A proline in a surface loop of the ribosomal silencing factor RsfS is the landmark of this site, with both chains of an antibody Fv gathered around it. Beside it, the target's strands present a mix of hydrophobic and charged side chains.

Target sequence: MENLAKFVKSLDEKHAEDIVVLDMQNHSPIYDYMIITTAKNDRLAQGIIRELKDLEGTTDLTLKHIEGAHHAEWVLADFGTIVVHVFTPETRLEYNLEKLWADVPRVNIEGMLV

Starting antibody: VH: QVQLQESGPGLVKPSETLSLTCTVSGFFVSNNGLHWVRQAPGKGLEWLGVINTKGKTFYNTPFTSRLTISVDTSKNQFSLKLSSVTAADTAVYYCAREDYTALDHWGQGTLVTVSS VL: EIVLTQSPDFQSVTPKEKVTITCRASQSILESLHWYQQKPDQSPKLLIKHADTLESGIPSRFSGSGSGTDFTLTINSLEAEDAATYYCQQFFTSPITFGQGTKLEIK

A model of the two together, with the target as the first chain:
């Protein structure tokens, strides 16, 4: 939870939009939380991912993988127990991960955004 | 050196429970996701399920009603039980360790035959 | 669930040739694809993880590439010991799925 709040806060500060957090603990053997968010364009997506890398210094999580970085339309940043998906708007609608995991509980993040 | 070894009966009667144990060394069972995978003779690999580092289990859909995976941290072992077996459950059974979505170490496998 | 389809199912090849095996995912899995080698009567062995990262101890003649839905395993200058069945595998989402396998025989 402390680490999750830091991730959500960082995304919000970098103007990531429509942040959704899925509680994956009973649905994924690997991830505790999946964060899905939108970056307006490829350049902003890369900036968001760079900021997330800096969270290694303020959390006990280590960046394990980045996937999709060459295409920037869908970037996955894997921190072990937290995974972040950053999409451009069109690509988010196309792959629609929220629909894929419609039955997965959402985390209320309102307190993390203040 | 990371090592996994399956053990258990090689012959099981139909309708009974298949029970296997995986003994590991070179790491603690609590530190990695631990998987069971099987391979019917002449066929491909079929994932059965996993127990994660928090002790939660996730099973492949066809097996959700018959499969139990458990861990014994004191013996550094994890196990598989598959109930109500039929001839279709005849296969080589592998235990495997997960490292970030990949299965980086496998046991040698044990053949289990379901026959009257 | 994500279906992985390999091509070809079987290939007979001459030593020293370059061999290419493909794996196609039913949806994008980014780079979350792994390759295994299974020699006759042996357990599978991890060759390549995350599409292109060679596992420690695996000969450099093996390489992987791809992203999204289309992935390739390449064996440069095939050796006789490479006669095996090769599987791709994903865990981008549960359940784990494997490709149906590609069997290589060496003439």
């Amino acid at each position: 939870m402390e680490n999750l709040a830091k991730f959500v806060k960082s995304l919000d500060e970098k103007h990531a939009e429509d942040i959704v957090v899925l509680d994956m603990q009973n649905h994924s053997p690997i991830y505790d939380y999946m964060i899905i968010t939108t970056a307006k364009n490829d350049r902003l997506a890369q900036g968001i991912i760079r900021e997330l890398k800096d969270l290694e210094g303020t959390t006990d999580l280590t960046l394990k993988h980045i996937e999709g970085a060459h295409h920037a339309e869908w970037v996955l940043a894997d921190f072990g127990t937290i995974v972040v998906h950053v999409f451009t708007p069109e690509t988010r609608l196309e792959y629609n991960l929220e629909k894929l995991w419609a039955d997965v509980p959402r985390v209320n993040i309102e307190g993390m955004l203040v | 050196q990371v090592q996994l070894q399956e053990s258990g009966p090689g012959l099981v009667k139909p309708s009974e429970t298949l029970s296997l144990t995986c003994t590991v060394s070179g790491f603690f069972v609590s530190n990695n996701g631990l998987h069971w995978v099987r391979q019917a003779p002449g066929k491909g690999l079929e994932w059965l399920g996993v127990i994660n580092t928090k002790g939660k289990t996730f099973y492949n859909t066809p097996f959700t009603s018959r499969l139990t995976i458990s861990v014994d941290t004191s013996k550094n072992q994890f196990s598989l039980k598959l109930s109500s077996v039929t001839a279709a459950d005849t296969a080589v059974y592998y235990c495997a360790r997960e490292d970030y979505t990949a299965l980086d170490h496998w046991g040698q496998g044990t053949l289990v035959t379901v026959s009257s | 669930e994500i279906v992985l389809t390999q091509s070809p199912d079987f290939q007979s090849v001459t030593p020293k040739e370059k061999v290419t095996i493909t794996c196609r995912a039913s949806q994008s899995i980014l780079e979350s694809l792994h390759w295994y080698q299974q020699k006759p009567d042996q357990s599978p062995k991890l060759l390549i993880k995350h599409a292109d990262t060679l596992e420690s101890g695996i000969p450099s003649r093996f390489s992987g590439s791809g992203s999204g839905t289309d992935f390739t395993l390449t064996i440069n200058s095939l050796e006789a010991e490479d006669a095996a069945t090769y599987y791709c595998q994903q865990f981008f989402t549960s359940p784990i799925t494997f490709g149906q396998g590609t069997k290589l025989e060496i003439k």

All structures and outcomes here are computed, not measured, and reflect how a structure prediction model rates each variant's interface. Antibody residues are marked VH or VL and numbered sequentially along each chain; unmarked residues belong to RsfS. Each round is compared with the template, the best design so far.

## Round 1: VL F92->Y

Problem: What does adding a hydroxyl in CDR-L3 with VL F92->Y do?

Solution: The predicted effect is negative. The phenylalanine rests against the target's W74, L76 and H85, whereas the variant cannot be placed reliably. Burying a hydroxyl may be costly in this template's arrangement.

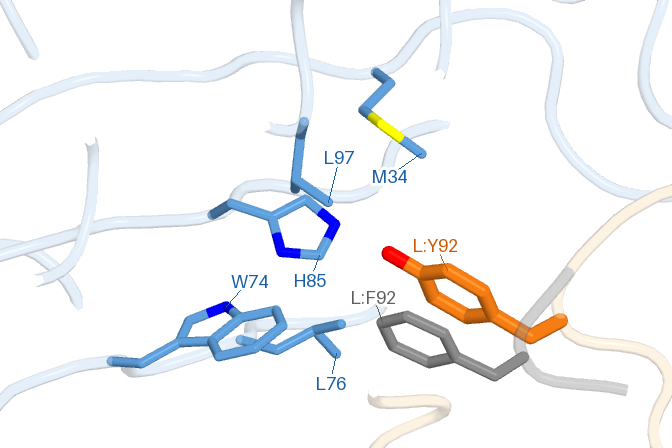
VL F92->Y near W74, L76 and H85, with the old side chain gray, the new one orange and target residues blue. In every panel, a dashed line is a polar contact in that particular model; the text counts only contacts that most of the models share.

## Round 2: VL L30->G

Problem: What happens when VL L30->G removes a CDR-L1 side chain?

Solution: This is expected to reduce affinity. Leucine touches E67, W74 and L76 on the target's strands. Glycine cannot cover that surface, which may be why the binding mode becomes uncertain.

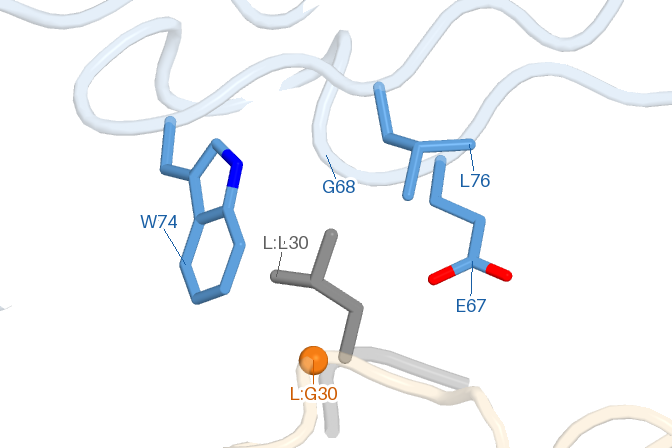
VL L30->G beside E67, G68, W74 and L76.

## Round 3: VH F58->N

Problem: How does a small amide fare in CDR-H2, with VH F58->N?

Solution: Its predicted effect is negative. The ring lies along the target loop from N26 to P29, and asparagine yields no dependable complex. It probably lacks the broad face needed against the proline and nearby backbone.

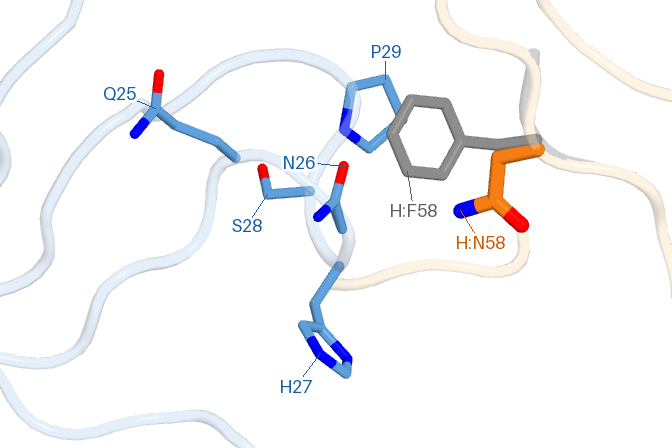
VH F58->N laid onto the earlier design's pose, beside Q25 through P29.

## Round 4: VH F58->I

Problem: What about a branched hydrophobic residue there, VH F58->I?

Solution: It too is expected to reduce affinity. Without the ring along N26 to P29, the antibody finds no convincing placement, suggesting that hydrophobicity alone is not enough.

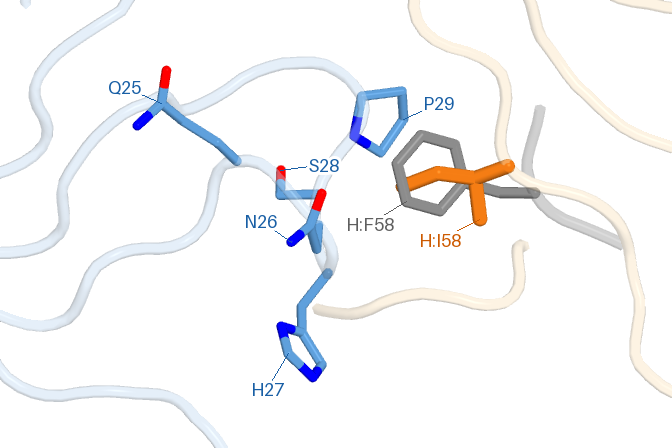
VH F58->I next to target residues Q25 through P29.

## Round 5: VL L30->I

Problem: What comes of moving a branch point in CDR-L1 with VL L30->I?

Solution: The predicted effect is negative, and the docking is unclear. Isoleucine matches leucine in size but branches nearer the backbone, so it may fit E67, W74 and L76 less well.

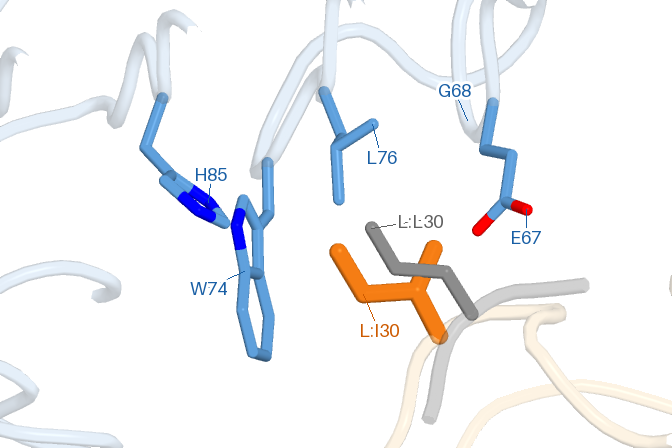
VL L30->I with E67, W74, L76 and H85.

## Round 6: VH Y100->F

Problem: What follows when VH Y100->F removes a hydroxyl from CDR-H3?

Solution: Predicted affinity is about the same, and the starting design remains the template. Either ring leans on K64, and phenylalanine also reaches G80. The hydroxyl seems to contribute little in this setting.

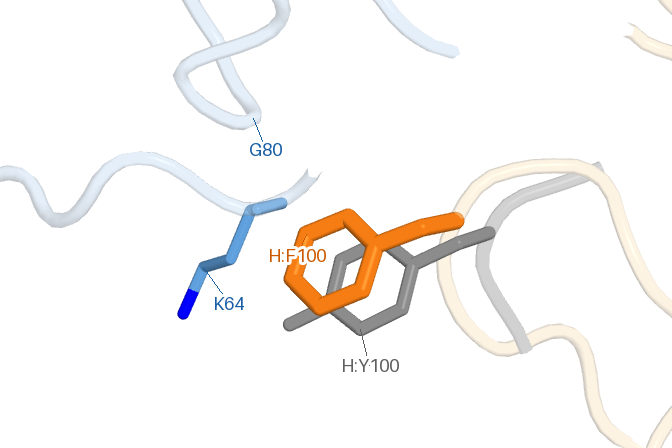
VH Y100->F beside K64 and G80.

## Round 7: VL S32->K

Problem: How does a positive charge in CDR-L1, VL S32->K, affect the design?

Solution: It is expected to enhance affinity, and it joins the template. Serine's hydrogen bonding to E67 gives way to a salt bridge from lysine to D78. The long, basic side chain plausibly suits this acidic part of the strands.

Elsewhere, VH Y100 gains contact with I30 and G80, and VL E31 with H65. VH N52 loses its hydrogen bond to the P29 backbone, VL S28 leaves Y95, and VL L30 leaves W74.

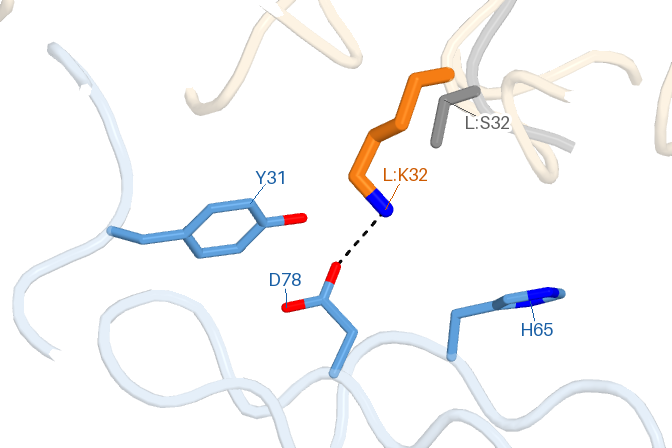
VL S32->K near Y31, H65 and D78, with the old binder laid onto the new pose.

## Round 8: VL F91->L

Problem: What does trading a CDR-L3 ring for leucine, VL F91->L, bring?

Solution: The predicted effect is neutral, so the template stays. Leucine keeps the contacts with P29 and I30, while VL F92 picks up Y31. Aromatic character appears unnecessary here.

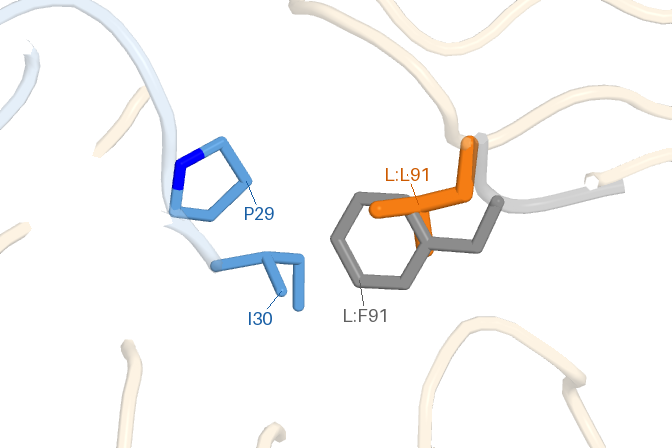
VL F91->L against P29 and I30.

## Round 9: VL L30->S

Problem: How does a small polar residue do in CDR-L1, with VL L30->S?

Solution: Affinity is expected to fall. Leucine's contact with L76 is exchanged for a hydrogen bond to H65, and VH Y100 settles against D78. These gains apparently do not repay the lost hydrophobic contact.

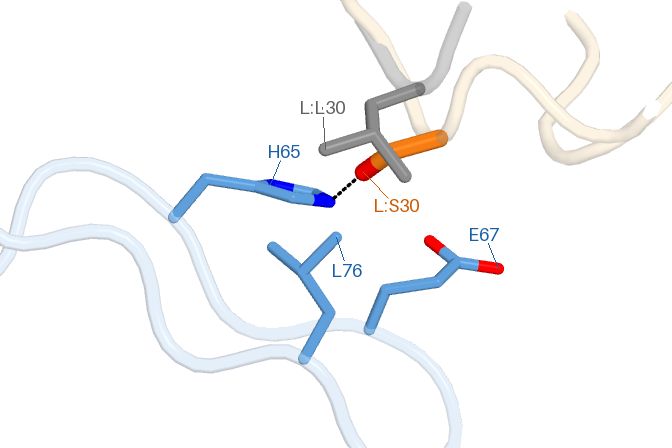
VL L30->S among H65, E67 and L76.

## Round 10: VH Y100->Q

Problem: What if VH Y100->Q puts a flexible amide in CDR-H3?

Solution: The predicted effect is strongly negative. In this template, tyrosine touches I30, K64 and G80 and hydrogen-bonds to D78. With glutamine no reliable arrangement emerges, suggesting that this interface depends on that support.

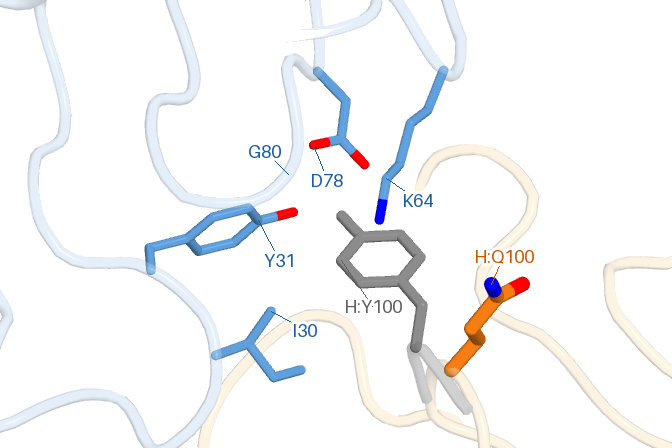
VH Y100->Q near I30, K64, D78 and G80.

## Round 11: VL F91->I

Problem: What is the result of isoleucine in CDR-L3, VL F91->I?

Solution: The change is expected to reduce affinity. Isoleucine keeps I30 but loses P29, and the antibody shifts: VL L30 moves from L76 to W74, VL K32 meets Y31, VH F58 leaves H27, and VL E31 leaves H65. Since leucine is tolerated, branching near the backbone is a likely cause.

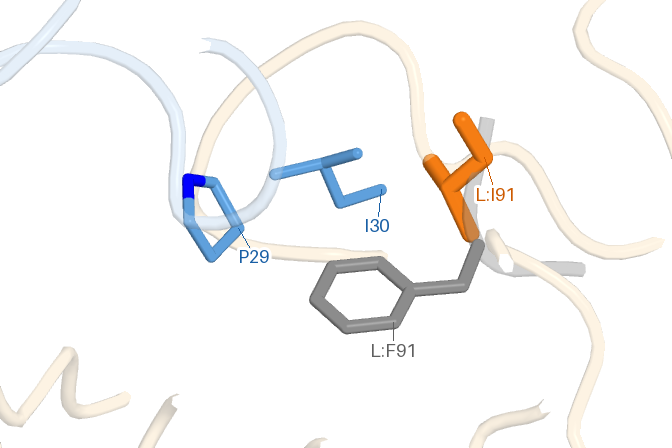
VL F91->I beside P29 and I30.

## Round 12: VL L30->F + F91->L + F92->Y

Problem: What happens when CDR-L1 and CDR-L3 change together, with VL L30->F + F91->L + F92->Y?

Solution: The predicted effect is positive, and all three changes enter the template. Where leucine touched only L76, VL F30 spreads over W74, L76, H85, F87, Y95 and L97. VL L91 keeps I30 but not P29. VL Y92 replaces a glancing contact at Y31 by lying against M34 and H85 and hydrogen-bonding to H85.

VL Q27 and VL S28 also reach L100 and Y95, respectively. VH Y100 trades I30 and G80 for closer contact with D78, and VL E31 leaves H65.

Fuller coverage of the hydrophobic patch may explain the gain, but no single change can be credited. Alone, VL F91->L is neutral in round 8, and VL F92->Y is negative on the starting design.

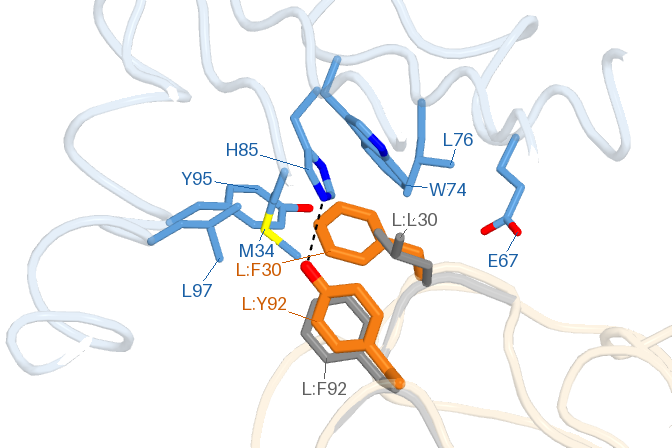
VL L30->F + F92->Y near M34, W74, L76, H85, Y95 and L97, with the old binder laid onto the new pose.

## Round 13: VL S94->D

Problem: How does an acid in CDR-L3, VL S94->D, fare?

Solution: It is expected to reduce affinity sharply. Serine only grazes H27 and P29, yet the variant has no trustworthy placement. Such light contacts explain little, though burying a charge beside the proline could be costly.

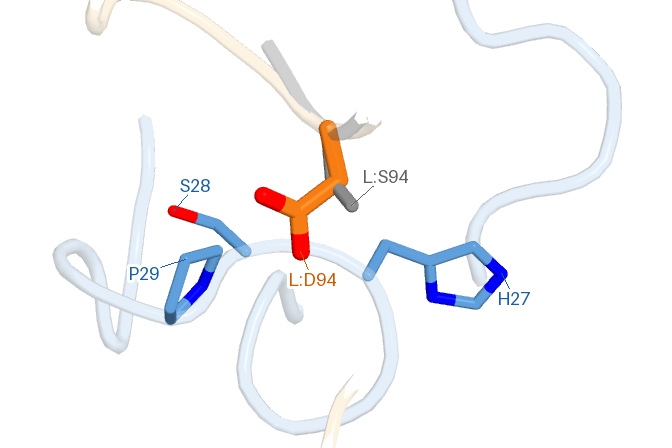
VL S94->D laid onto the earlier design's pose, near H27, S28 and P29.

## Round 14: VL Y92->G

Problem: What does stripping a CDR-L3 side chain with VL Y92->G do?

Solution: The predicted effect is negative. Tyrosine's interactions with M34 and H85 vanish, and glycine makes no lasting contact. E67 also loses its salt bridge to VL K32 and its hydrogen bond to the VL E31 backbone, although VH Y100 regains I30 and G80. A side chain here may help position neighboring CDR-L1.

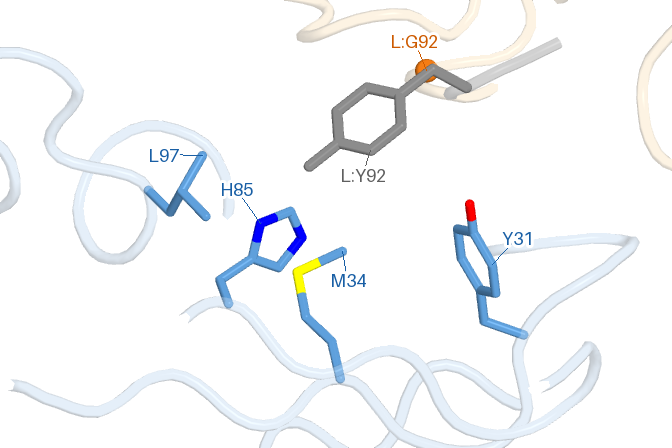
VL Y92->G with Y31, M34, H85 and L97.

## Round 15: VH F58->Q

Problem: What about a longer amide in CDR-H2, VH F58->Q?

Solution: A large loss of affinity is expected, and the complex is left poorly defined. Like asparagine, glutamine probably cannot replace the flat ring along N26 to P29.

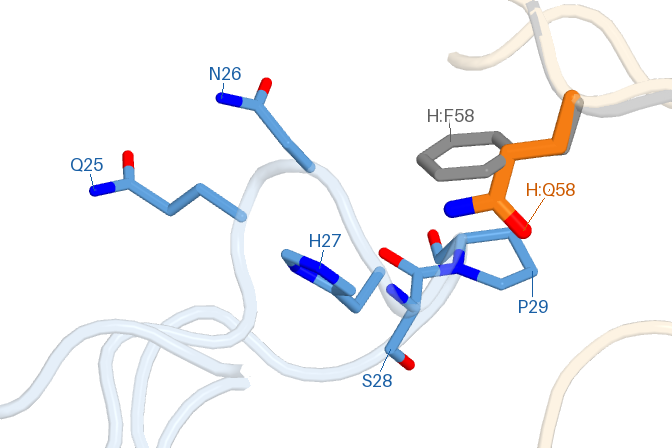
VH F58->Q laid onto the earlier design's pose, alongside Q25 through P29.

## Round 16: VH F58->W

Problem: And a larger aromatic at that position, VH F58->W?

Solution: The predicted effect is strongly negative, again without a credible binding mode. Tryptophan may be too bulky for phenylalanine's place along N26 to P29, so size seems to matter as well as flatness.

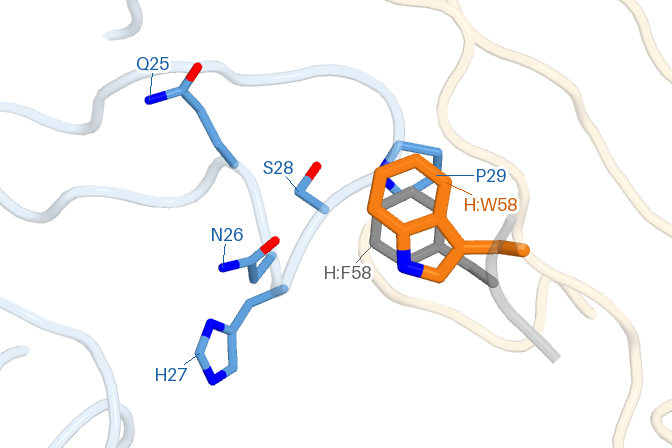
VH F58->W beside Q25 through P29.

## Round 17: VL Y92->Q

Problem: How does the design respond to an amide in CDR-L3, VL Y92->Q?

Solution: Expected affinity is essentially unchanged, and the template keeps tyrosine. Glutamine gives up M34 and H85 but hydrogen-bonds to Y31. The antibody gains contacts at G80, E67 and H65 while losing others at P29, Y95 and L100. These exchanges appear to balance, so the bond to H85 looks replaceable.

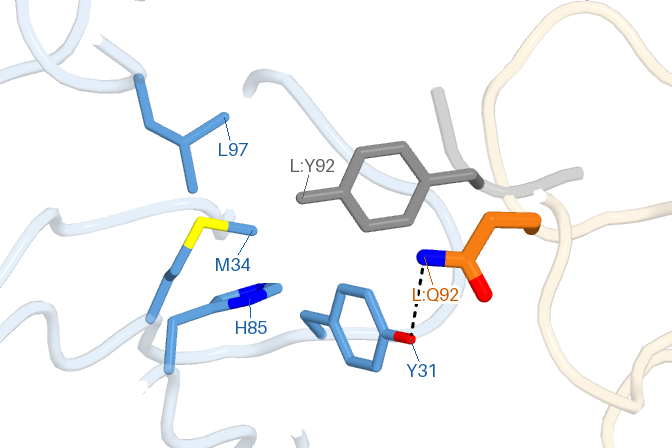
VL Y92->Q near Y31, M34, H85 and L97.

## Round 18: VH Y100->Q

Problem: What does VH Y100->Q in CDR-H3 do on the present template?

Solution: It is expected to enhance affinity, and it is carried forward. Tyrosine touches K64 and D78 and hydrogen-bonds to D78. Glutamine keeps K64 but turns to H65, forming a hydrogen bond there.

The same change is strongly negative in round 10, and only the VL changes of round 12 separate the two templates. With those in place, tyrosine has already left I30 and G80, which may make its ring dispensable.

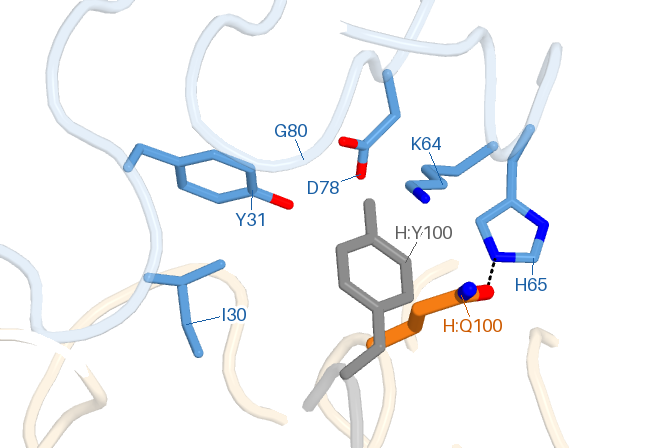
VH Y100->Q among I30, K64, H65, D78 and G80.

## The resulting design

The best design is that of round 18, combining VH Y100->Q with VL L30->F + S32->K + F91->L + F92->Y. Relative to the start, the predicted effect is strongly positive, and the interface is modelled with confidence.

Final sequence: VH: QVQLQESGPGLVKPSETLSLTCTVSGFFVSNNGLHWVRQAPGKGLEWLGVINTKGKTFYNTPFTSRLTISVDTSKNQFSLKLSSVTAADTAVYYCAREDQTALDHWGQGTLVTVSS VL: EIVLTQSPDFQSVTPKEKVTITCRASQSIFEKLHWYQQKPDQSPKLLIKHADTLESGIPSRFSGSGSGTDFTLTINSLEAEDAATYYCQQLYTSPITFGQGTKLEIK

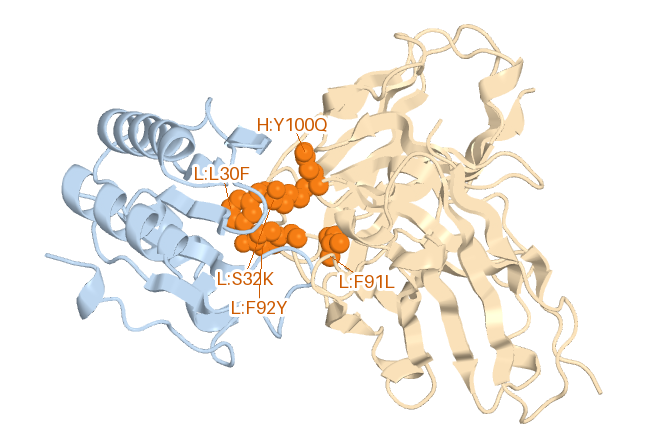
The whole final complex, with RsfS pale blue, the antibody pale orange and side chains that differ from the start as orange spheres.

## What RsfS wants from a binder

At the loop around P29, the predictions favor phenylalanine at VH 58, where smaller, polar and larger replacements all do worse. Leucine or phenylalanine suits VL 91, against P29 and I30, and serine suits VL 94. In the final model, VH N52 and VH K56 hydrogen-bond to this loop and VH K54 pairs with D32, though no round tests them.

On the strands, the predictions favor lysine at VL 32, which ends up forming salt bridges with E67 and D78. They also favor covering the hydrophobic patch around W74, L76, F87 and L97 with phenylalanine at VL 30, a change tested only together with those at VL 91 and VL 92. In that setting, VL 92 can be tyrosine or glutamine, both able to reach the target and hydrogen-bond. VH 100 is then best as glutamine directed at H65, whereas without those VL changes an aromatic ring is preferred.

The predictions argue against glycine, serine or isoleucine at VL 30, isoleucine at VL 91, glycine at VL 92 and aspartate at VL 94. They also favor retesting a rejected change once the rest of the interface has moved.